Nanobody designs against an acyl-CoA thioesterase

The target was an acyl-CoA thioesterase from an Acidobacteriota bacterium.

Target sequence: MRRAVTAVRVRYPEVDRMGVVHHTHFFVWFEIGRTELLRHLGCTYAELEEQGIFMPVVEVFCRYRSPARYDELLEVETALQEVSISRVAFSYHLRRTGSDRVLAEGRTVHATVNRGGEVIRLPVTYRDLLSRP

Starting nanobody, numbered sequentially along the chain: QVQLQESGGGLVQAGGSLRLSCAASGTIFLILDMGWYRQAPGKEREFVATIGLAGTTSYADSVKGRFTISRDNAKNTVYLQMNSLKPEDTAVYYCAVWAIPEGSGGRVKPYWGQGTQVTVSS

Modelled complex:
């Protein structure tokens, strides 16, 4: 399974008055994680865009288990969950550095679209590249 | 429900600059991708630039190096700084936002602005 672990630190603007991270901010960390995963795979957003392929998010899911707090060092583990003809899905597990306990888990689904925003088939070369064990 | 307010268009001489803004408002759980498309008379709408929630950017080849997209997540606003404008950049520029409205169950919907005219004279 194609995966990467990316470190992030909870910053002051990300927390509420009680020092707790607003739960929608986890999606910022998920984006960071999938961007790094694609870079590791050699299939960056920039390379796809040069070929006229864009992958907007069309569905999100997040299960919140425990809060994250100011100045914690976290790790987002991002994995390619699914690669289909016109969709790519990622999964995410968020943990504190040094802990196996999952704070949150998530999933994003991305459609593959052309420059006009119309859904297209992801070319077979990219499906093969992203699907490799 | 999500509403988009675009501004910053106008008439400018070739080589000039403009800055477009688009603010999203309404009952929004989360705004994911934001961007700009454009449509010249008699042509299909085309991608210009997008920016993700964490700042990941994408640009059409025709604007790379001249246009810069940015966003302010606290204001739900996306900007397009357009430098070194050419007559070929003349178009209606549309703001596009992929957002999750409150109560949608995590489904993302595209929202489009009404457009702002950019005219570049030679």
């Amino acid at each position: 399974m194609r995966r990467a672990v990316t470190a992030v630190r909870v910053r002051y603007p990300e927390v509420d008055r009680m020092g707790v991270v607003h739960h929608t901010h986890f999606f910022v960390w998920f984006e960071i994680g999938r961007t790094e995963l694609l870079r590791h795979l050699g299939c960056t957003y920039a390379e796809l865009e040069e070929q006229g392929i864009f992958m907007p998010v069309v569905e999100v899911f997040c299960r919140y288990r425990s809060p994250a707090r100011y100045d914690e060092l976290l790790e987002v583990e991002t994995a390619l969950q699914e690669v289909s003809i016109s969709r790519v899905a990622f999964s995410y597990h968020l943990r504190r550095t040094g802990s196996d306990r999952v704070l949150a888990e998530g999933r994003t689904v991305h459609a593959t679209v052309n420059r006009g925003g119309e859904v297209i088939r992801l070319p077979v070369t990219y499906r093969d590249l992203l699907s490799r064990p | 429900q999500v509403q988009l307010q675009e501004s910053g268009g106008g008439l400018v001489q070739a080589g000039g600059s403009l800055r477009l803004s688009c603010a999203a408002s309404g009952t929004i759980f989360l705004i994911l991708d934001m961007g700009w498309y454009r449509q010249a008379p008699g042509k299909e709408r085309e991608f210009v630039a997008t920016i993700g929630l964490a700042g990941t950017t994408s640009y059409a080849d025709s604007v790379k190096g001249r246009f810069t997209i940015s966003r302010d997540n606290a204001k739900n606003t996306v900007y397009l700084q357009m430098n070194s404008l050419k007559p070929e950049d003349t178009a209606v520029y549309y703001c596009a936002v992929w957002a999750i409205p409150e109560g949608s169950g995590g489904r993302v919907k595209p929202y489009w602005g009404q457009g702002t005219q950019v005219t570049v004279s030679s």

All structures and binding outcomes here were computed by a predictive model, and none was measured.

Mutant 1. L32H replaced a CDR1 leucine that lay against the target's V57 and V60. The mutant was predicted to bind more weakly than the starting design, which remained the current lead. The model could not place it reliably on the target. A polar imidazole is probably a poor partner for valines, which offer it no side-chain hydrogen bonds.

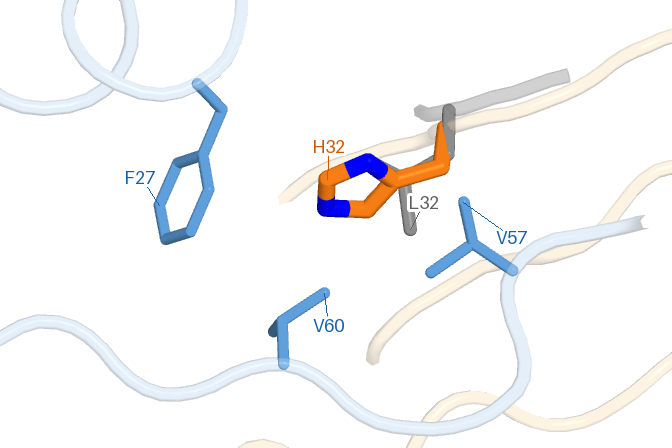
Binder replacement L32H beside target F27, V57 and V60, with the old side chain in gray, the new one in orange and target residues in blue. Here and below, any dashes link polar atoms that lie close in one sampled model; the discussion ignores those that don't recur across predictions.

Mutant 2. L53Y changed a CDR2 leucine that rested on the target's F27 and V28 and hydrogen-bonded through its backbone to target E31. The replacement was predicted to impair binding severely and was dropped. No trustworthy binding geometry emerged. The longer, stiffer tyrosine may not fit against this helix while leaving the nanobody's backbone within reach of E31.

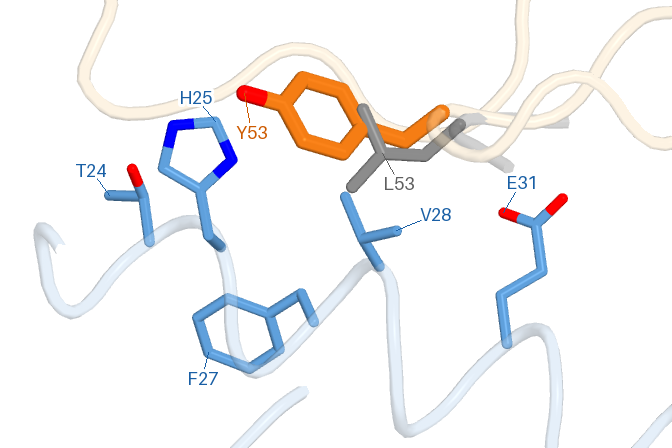
Binder replacement L53Y with target T24, H25, F27, V28 and E31.

Mutant 3. G106R added a side chain in CDR3, where glycine had made a backbone-to-backbone hydrogen bond with target V60. This mutant was predicted to bind more tightly and became the current lead. The arginine kept that bond and also lay across the target's V60 and F61. The gain likely came from its long side chain covering nonpolar surface on the strand, since no salt bridge appeared.

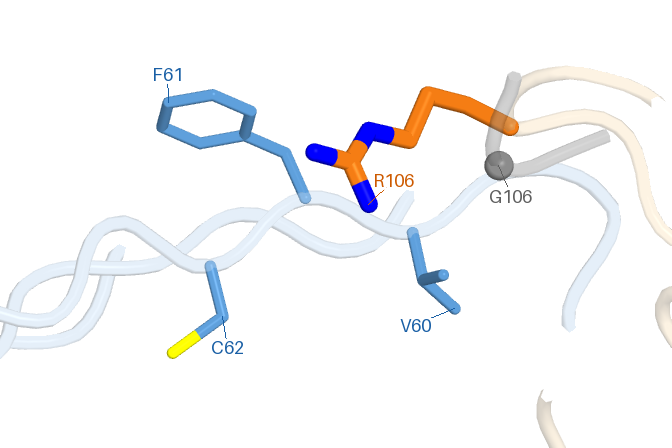
Binder replacement G106R with target V60, F61 and C62.

Mutant 4. A54I, R107M and V108L were made together. In CDR2, A54 had touched target V28 and E31, with a backbone hydrogen bond to the latter. In CDR3, R107 had formed a salt bridge with target E59, while V108 sat against target V57 and V58 and bonded to the V58 backbone. By the model, the mutant was far less likely to bind, and the current lead stood. Its position on the target was uncertain. Crowding at binder positions 54 or 108, or loss of the charge pair, could each have contributed, but their effects could not be separated.

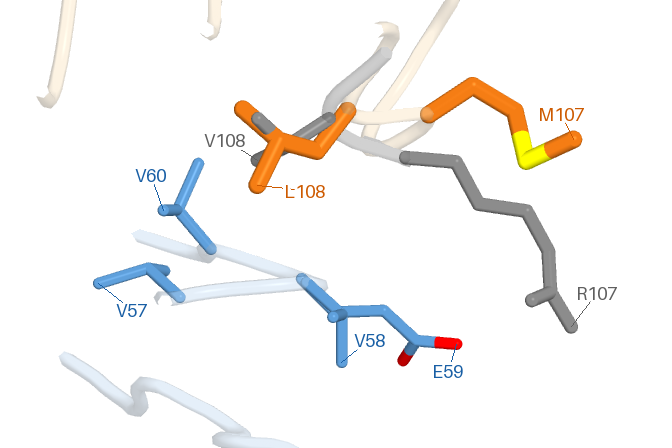
Binder replacements V108L and R107M, laid onto the earlier design's pose, with target V57, V58, E59 and V60.

Mutant 5. This mutant combined A54T, S58H and V108W. The binder's A54 and V108 had the contacts just described, and its CDR2 residue S58 was hydrogen-bonded to target E49. The combination was predicted to be strongly deleterious and was not kept. Again the model settled on no dependable arrangement. All three replacements added bulk, and tryptophan may be especially awkward where two backbones pair closely, though none was tested alone.

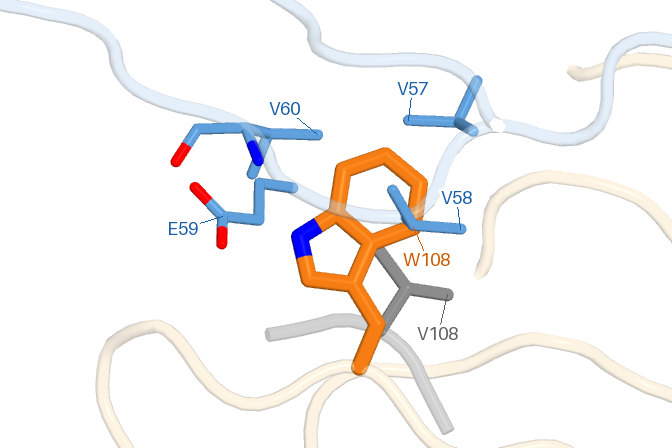
Binder replacement V108W, laid onto the earlier design's pose, with target V57, V58, E59 and V60.

Mutant 6. G52L replaced a CDR2 glycine that only grazed target E31. It was predicted to be neutral, so the current lead kept its glycine. The leucine made contact with the target's E31 and Y45. There seemed to be room for a side chain, but a purely nonpolar one may gain little next to a glutamate.

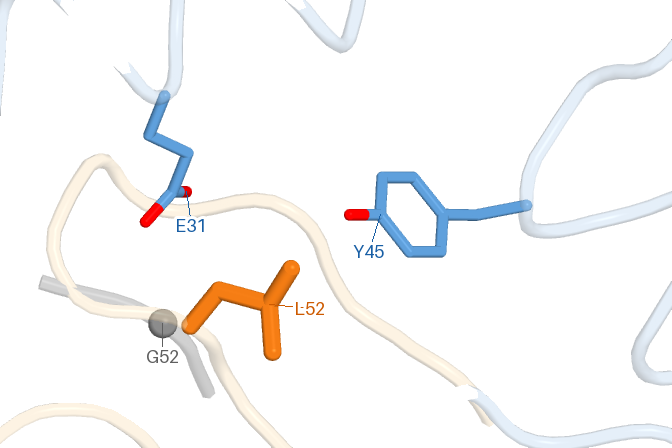
Binder replacement G52L with target E31 and Y45.

Mutant 7. G52R changed the same glycine, with its marginal contact to target E31. The model predicted improved binding, and this mutant became the current lead. Like leucine, arginine lay against target E31 and Y45, but it also formed a salt bridge with target E49. The binder's T56 lost a hydrogen bond to E31. The comparison with leucine suggested that the benefit came from bringing positive charge to this acidic patch.

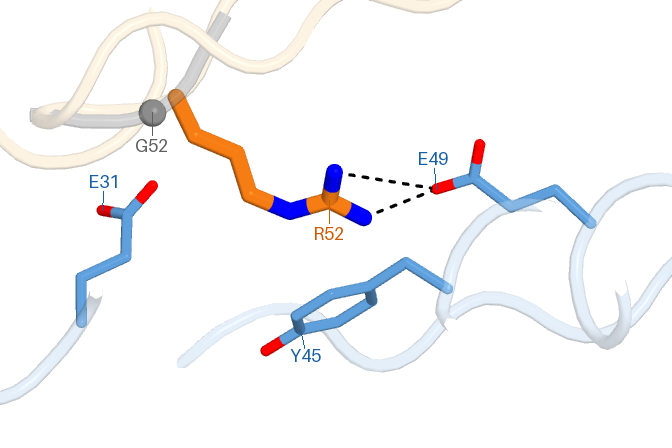
Binder replacement G52R with target E31, Y45 and E49.

Mutant 8. L30P altered a CDR1 leucine that packed against target T24 and F27. Much weaker binding was predicted, and the replacement was discarded. Proline still touched both residues, and the binder's V108 gained contact with target E59. However, binder F29 no longer packed against target H23 and F27, and binder L32 came away from target V60. Proline's restricted backbone probably reshaped the loop at its neighbors' expense.

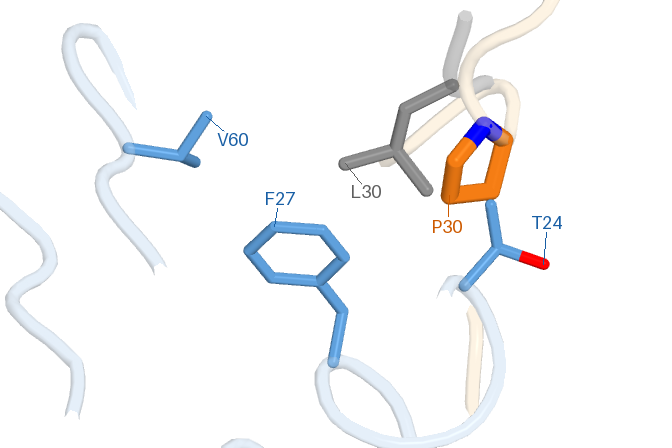
Binder replacement L30P with target T24, F27 and V60.

Mutant 9. R106I replaced the CDR3 arginine that covered target V60 and F61 and bonded to the V60 backbone. The mutant was predicted to bind more weakly, so arginine stayed. Isoleucine preserved the backbone bond but lay against target E59 and V60, no longer reaching F61. Elsewhere, the binder's framework residue F47 gained contact with target F54. Together with the glycine comparison, this suggested that reaching F61 mattered more than simply being hydrophobic.

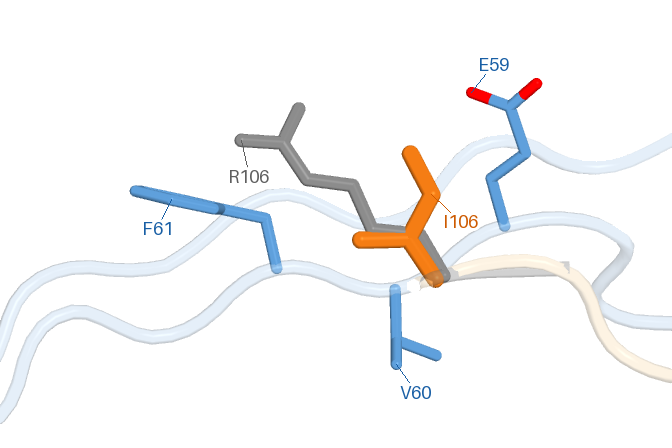
Binder replacement R106I with target E59, V60 and F61.

Mutant 10. T56Y changed a CDR2 threonine that by now only brushed target E31. The replacement was predicted to be beneficial and was carried into the current lead. The tyrosine ring rested on target E31 and T35, and the binder's R52 gained a salt bridge with E31. The improvement may have come from the added coverage of the helix, from the new charge pair, or from both.

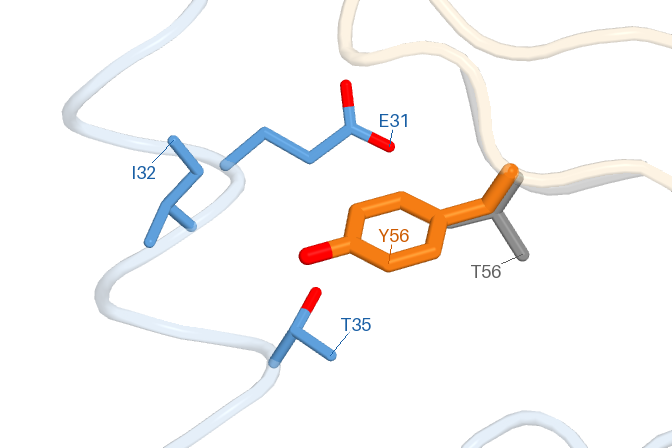
Binder replacement T56Y with target E31, I32 and T35.

Mutant 11. W98Y replaced a CDR3 tryptophan that had touched target P56 in the starting design but made no consistent contact in the current lead. Predicted binding was essentially unchanged, and tryptophan was retained. Tyrosine made no lasting contact either, which probably explains why exchanging one aromatic ring for another mattered so little.

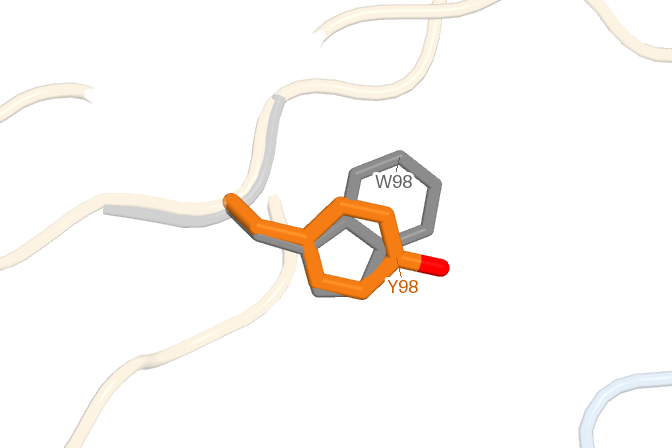
Binder replacement W98Y, with no target residue near enough to be drawn.

Mutant 12. F29V replaced a CDR1 phenylalanine that packed against target H23 and F27 and made a backbone hydrogen bond to H23. By the model, this mutant was less likely to bind, and it was set aside. Valine only skimmed target T24, and binder L30 lost contact with target V60. New contacts formed from binder R45 to the backbone of target G116, from binder F47 to target F54, and from binder Y56 to target I32. These apparently did not compensate for the loosened CDR1.

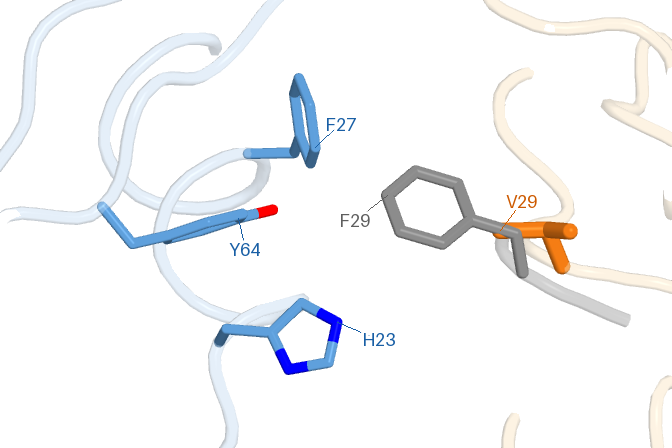
Binder replacement F29V with target H23, F27 and Y64.

Mutant 13. F29L put leucine in place of the same phenylalanine, the partner of target H23 and F27. It was predicted to impair binding greatly, leaving the current lead unchanged. Leucine held no persistent contact, and binder L30 again left target V60. Binder F47 gained contact with target F54 and a backbone bond to target R115, while binder W98 met target P56. Both aliphatic replacements pointed to a need for the flat aromatic ring, although the contacts did not clearly explain why leucine fared worse than valine.

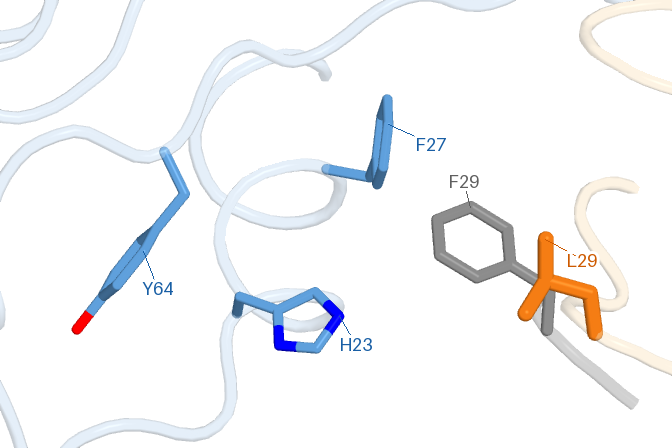
Binder replacement F29L with target H23, F27 and Y64.

Mutant 14. Y56P, W98Y and I100L were introduced together. The binder's Y56 had rested on target E31 and T35, W98 had no regular partner, and I100 in CDR3 lay against target V60. Tighter binding was predicted, and all three replacements entered the current lead. The new proline only grazed target E31, and L100 had little contact with target V60, but Y98 now packed against target P56. Binder F47 and S58 both gained contact with target F54, and binder V108 with target V60. The nanobody may have settled slightly differently, making the tyrosine at its position 56 dispensable. W98Y had been neutral alone, and no single replacement could be credited.

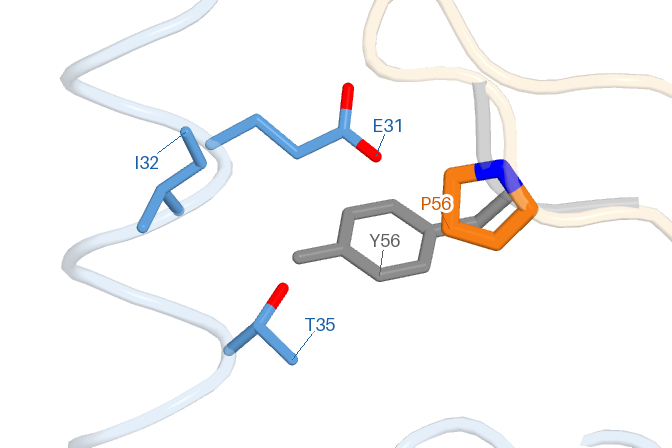
Binder replacement Y56P with target E31, I32 and T35.

Mutant 15. D33V replaced a CDR1 aspartate that lightly touched target P56 and, in the starting design, had sat near the like charge of target E31. The change was predicted to be strongly deleterious and was not adopted. Valine found no stable partner, binder S58 lost target F54, and binder V108 lost target V60. The aspartate's own slight contact did not explain so large an effect. It may have supported the shape of the binding loops.

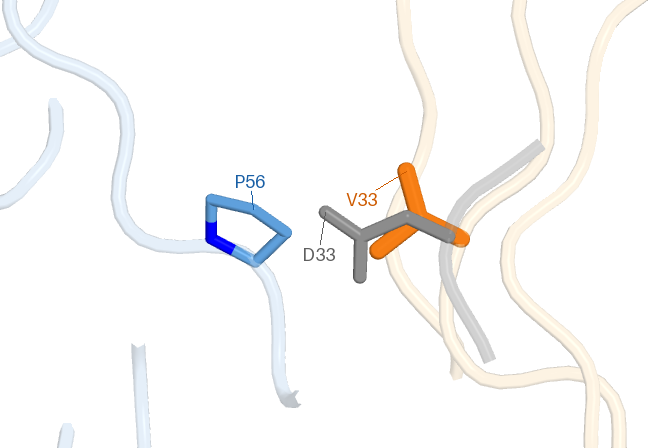
Binder replacement D33V with target P56.

Mutant 16. R52Y, S58D and R106H were combined. The binder's R52 had packed against target E31 and Y45 and formed salt bridges with E31 and E49. Binder S58 had touched target F54, and R106 had covered target V60 and F61 while bonding to the V60 backbone. The mutant was predicted to bind far more weakly and was dropped. The model gave no reliable placement for it. Removing both beneficial arginines and adding negative charge near an acidic patch were plausible causes, though their shares remained unknown.

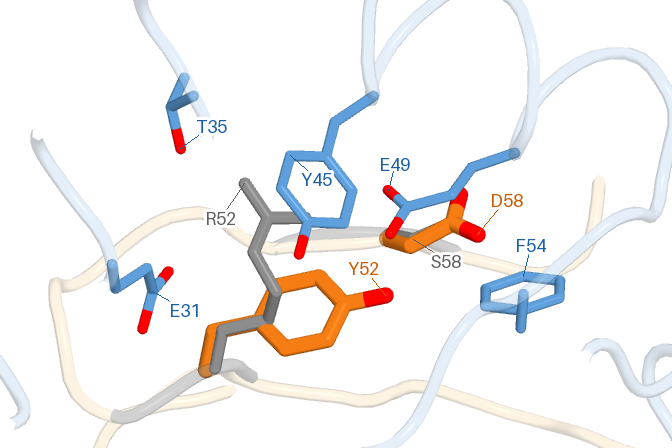
Binder replacements R52Y and S58D, laid onto the earlier design's pose, with target E31, T35, Y45, E49 and F54.

The best design overall was mutant 14, which differed from the start by G52R, T56P, W98Y, I100L and G106R. It was predicted to bind much more tightly than the starting nanobody, and its interface was modelled with confidence.

Final sequence: QVQLQESGGGLVQAGGSLRLSCAASGTIFLILDMGWYRQAPGKEREFVATIRLAGPTSYADSVKGRFTISRDNAKNTVYLQMNSLKPEDTAVYYCAVYALPEGSGRRVKPYWGQGTQVTVSS

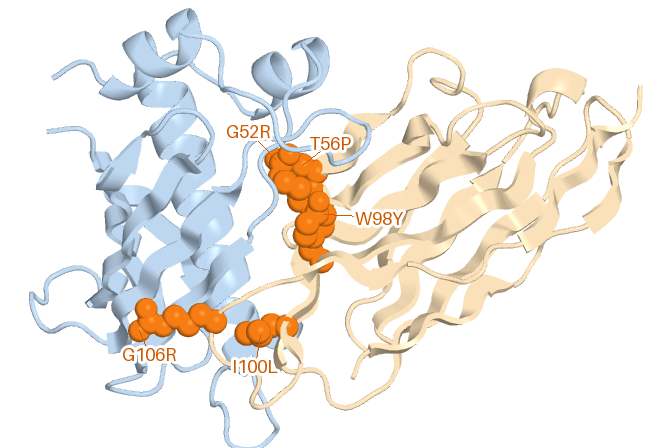
The whole final complex, with the target in pale blue, the binder in pale orange and the side chains that differ from the start as orange spheres.

The predictions favored nonpolar packing on the target's H23, T24, F27 and V28, supplied by an aromatic ring at binder position 29 and leucines at 30 and 53. Beside this patch, the target's acidic E31 and E49 were best met by a long, positive side chain at binder position 52, with the backbone of binder residues 53 and 54 also bonding to E31.

Along the target strand from V57 to F61, the model favored backbone pairing through binder positions 106 and 108, an arginine at 106 long enough to reach F61, and aliphatic side chains at 32 and 108. Binder F47 and S58 against target F54, and Y98 against target P56, completed the interface. Binder positions 56, 98 and 100 accepted more than one side chain, at least in the combinations tried.

The predictions argued against aliphatic residues at binder position 29, proline at 30, histidine at 32, valine in place of D33, tyrosine at 53 and isoleucine at 106. Extra bulk at binder positions 54 and 108, loss of R107, and histidine or aspartate at 58 also looked unfavorable, but these were seen only alongside other replacements.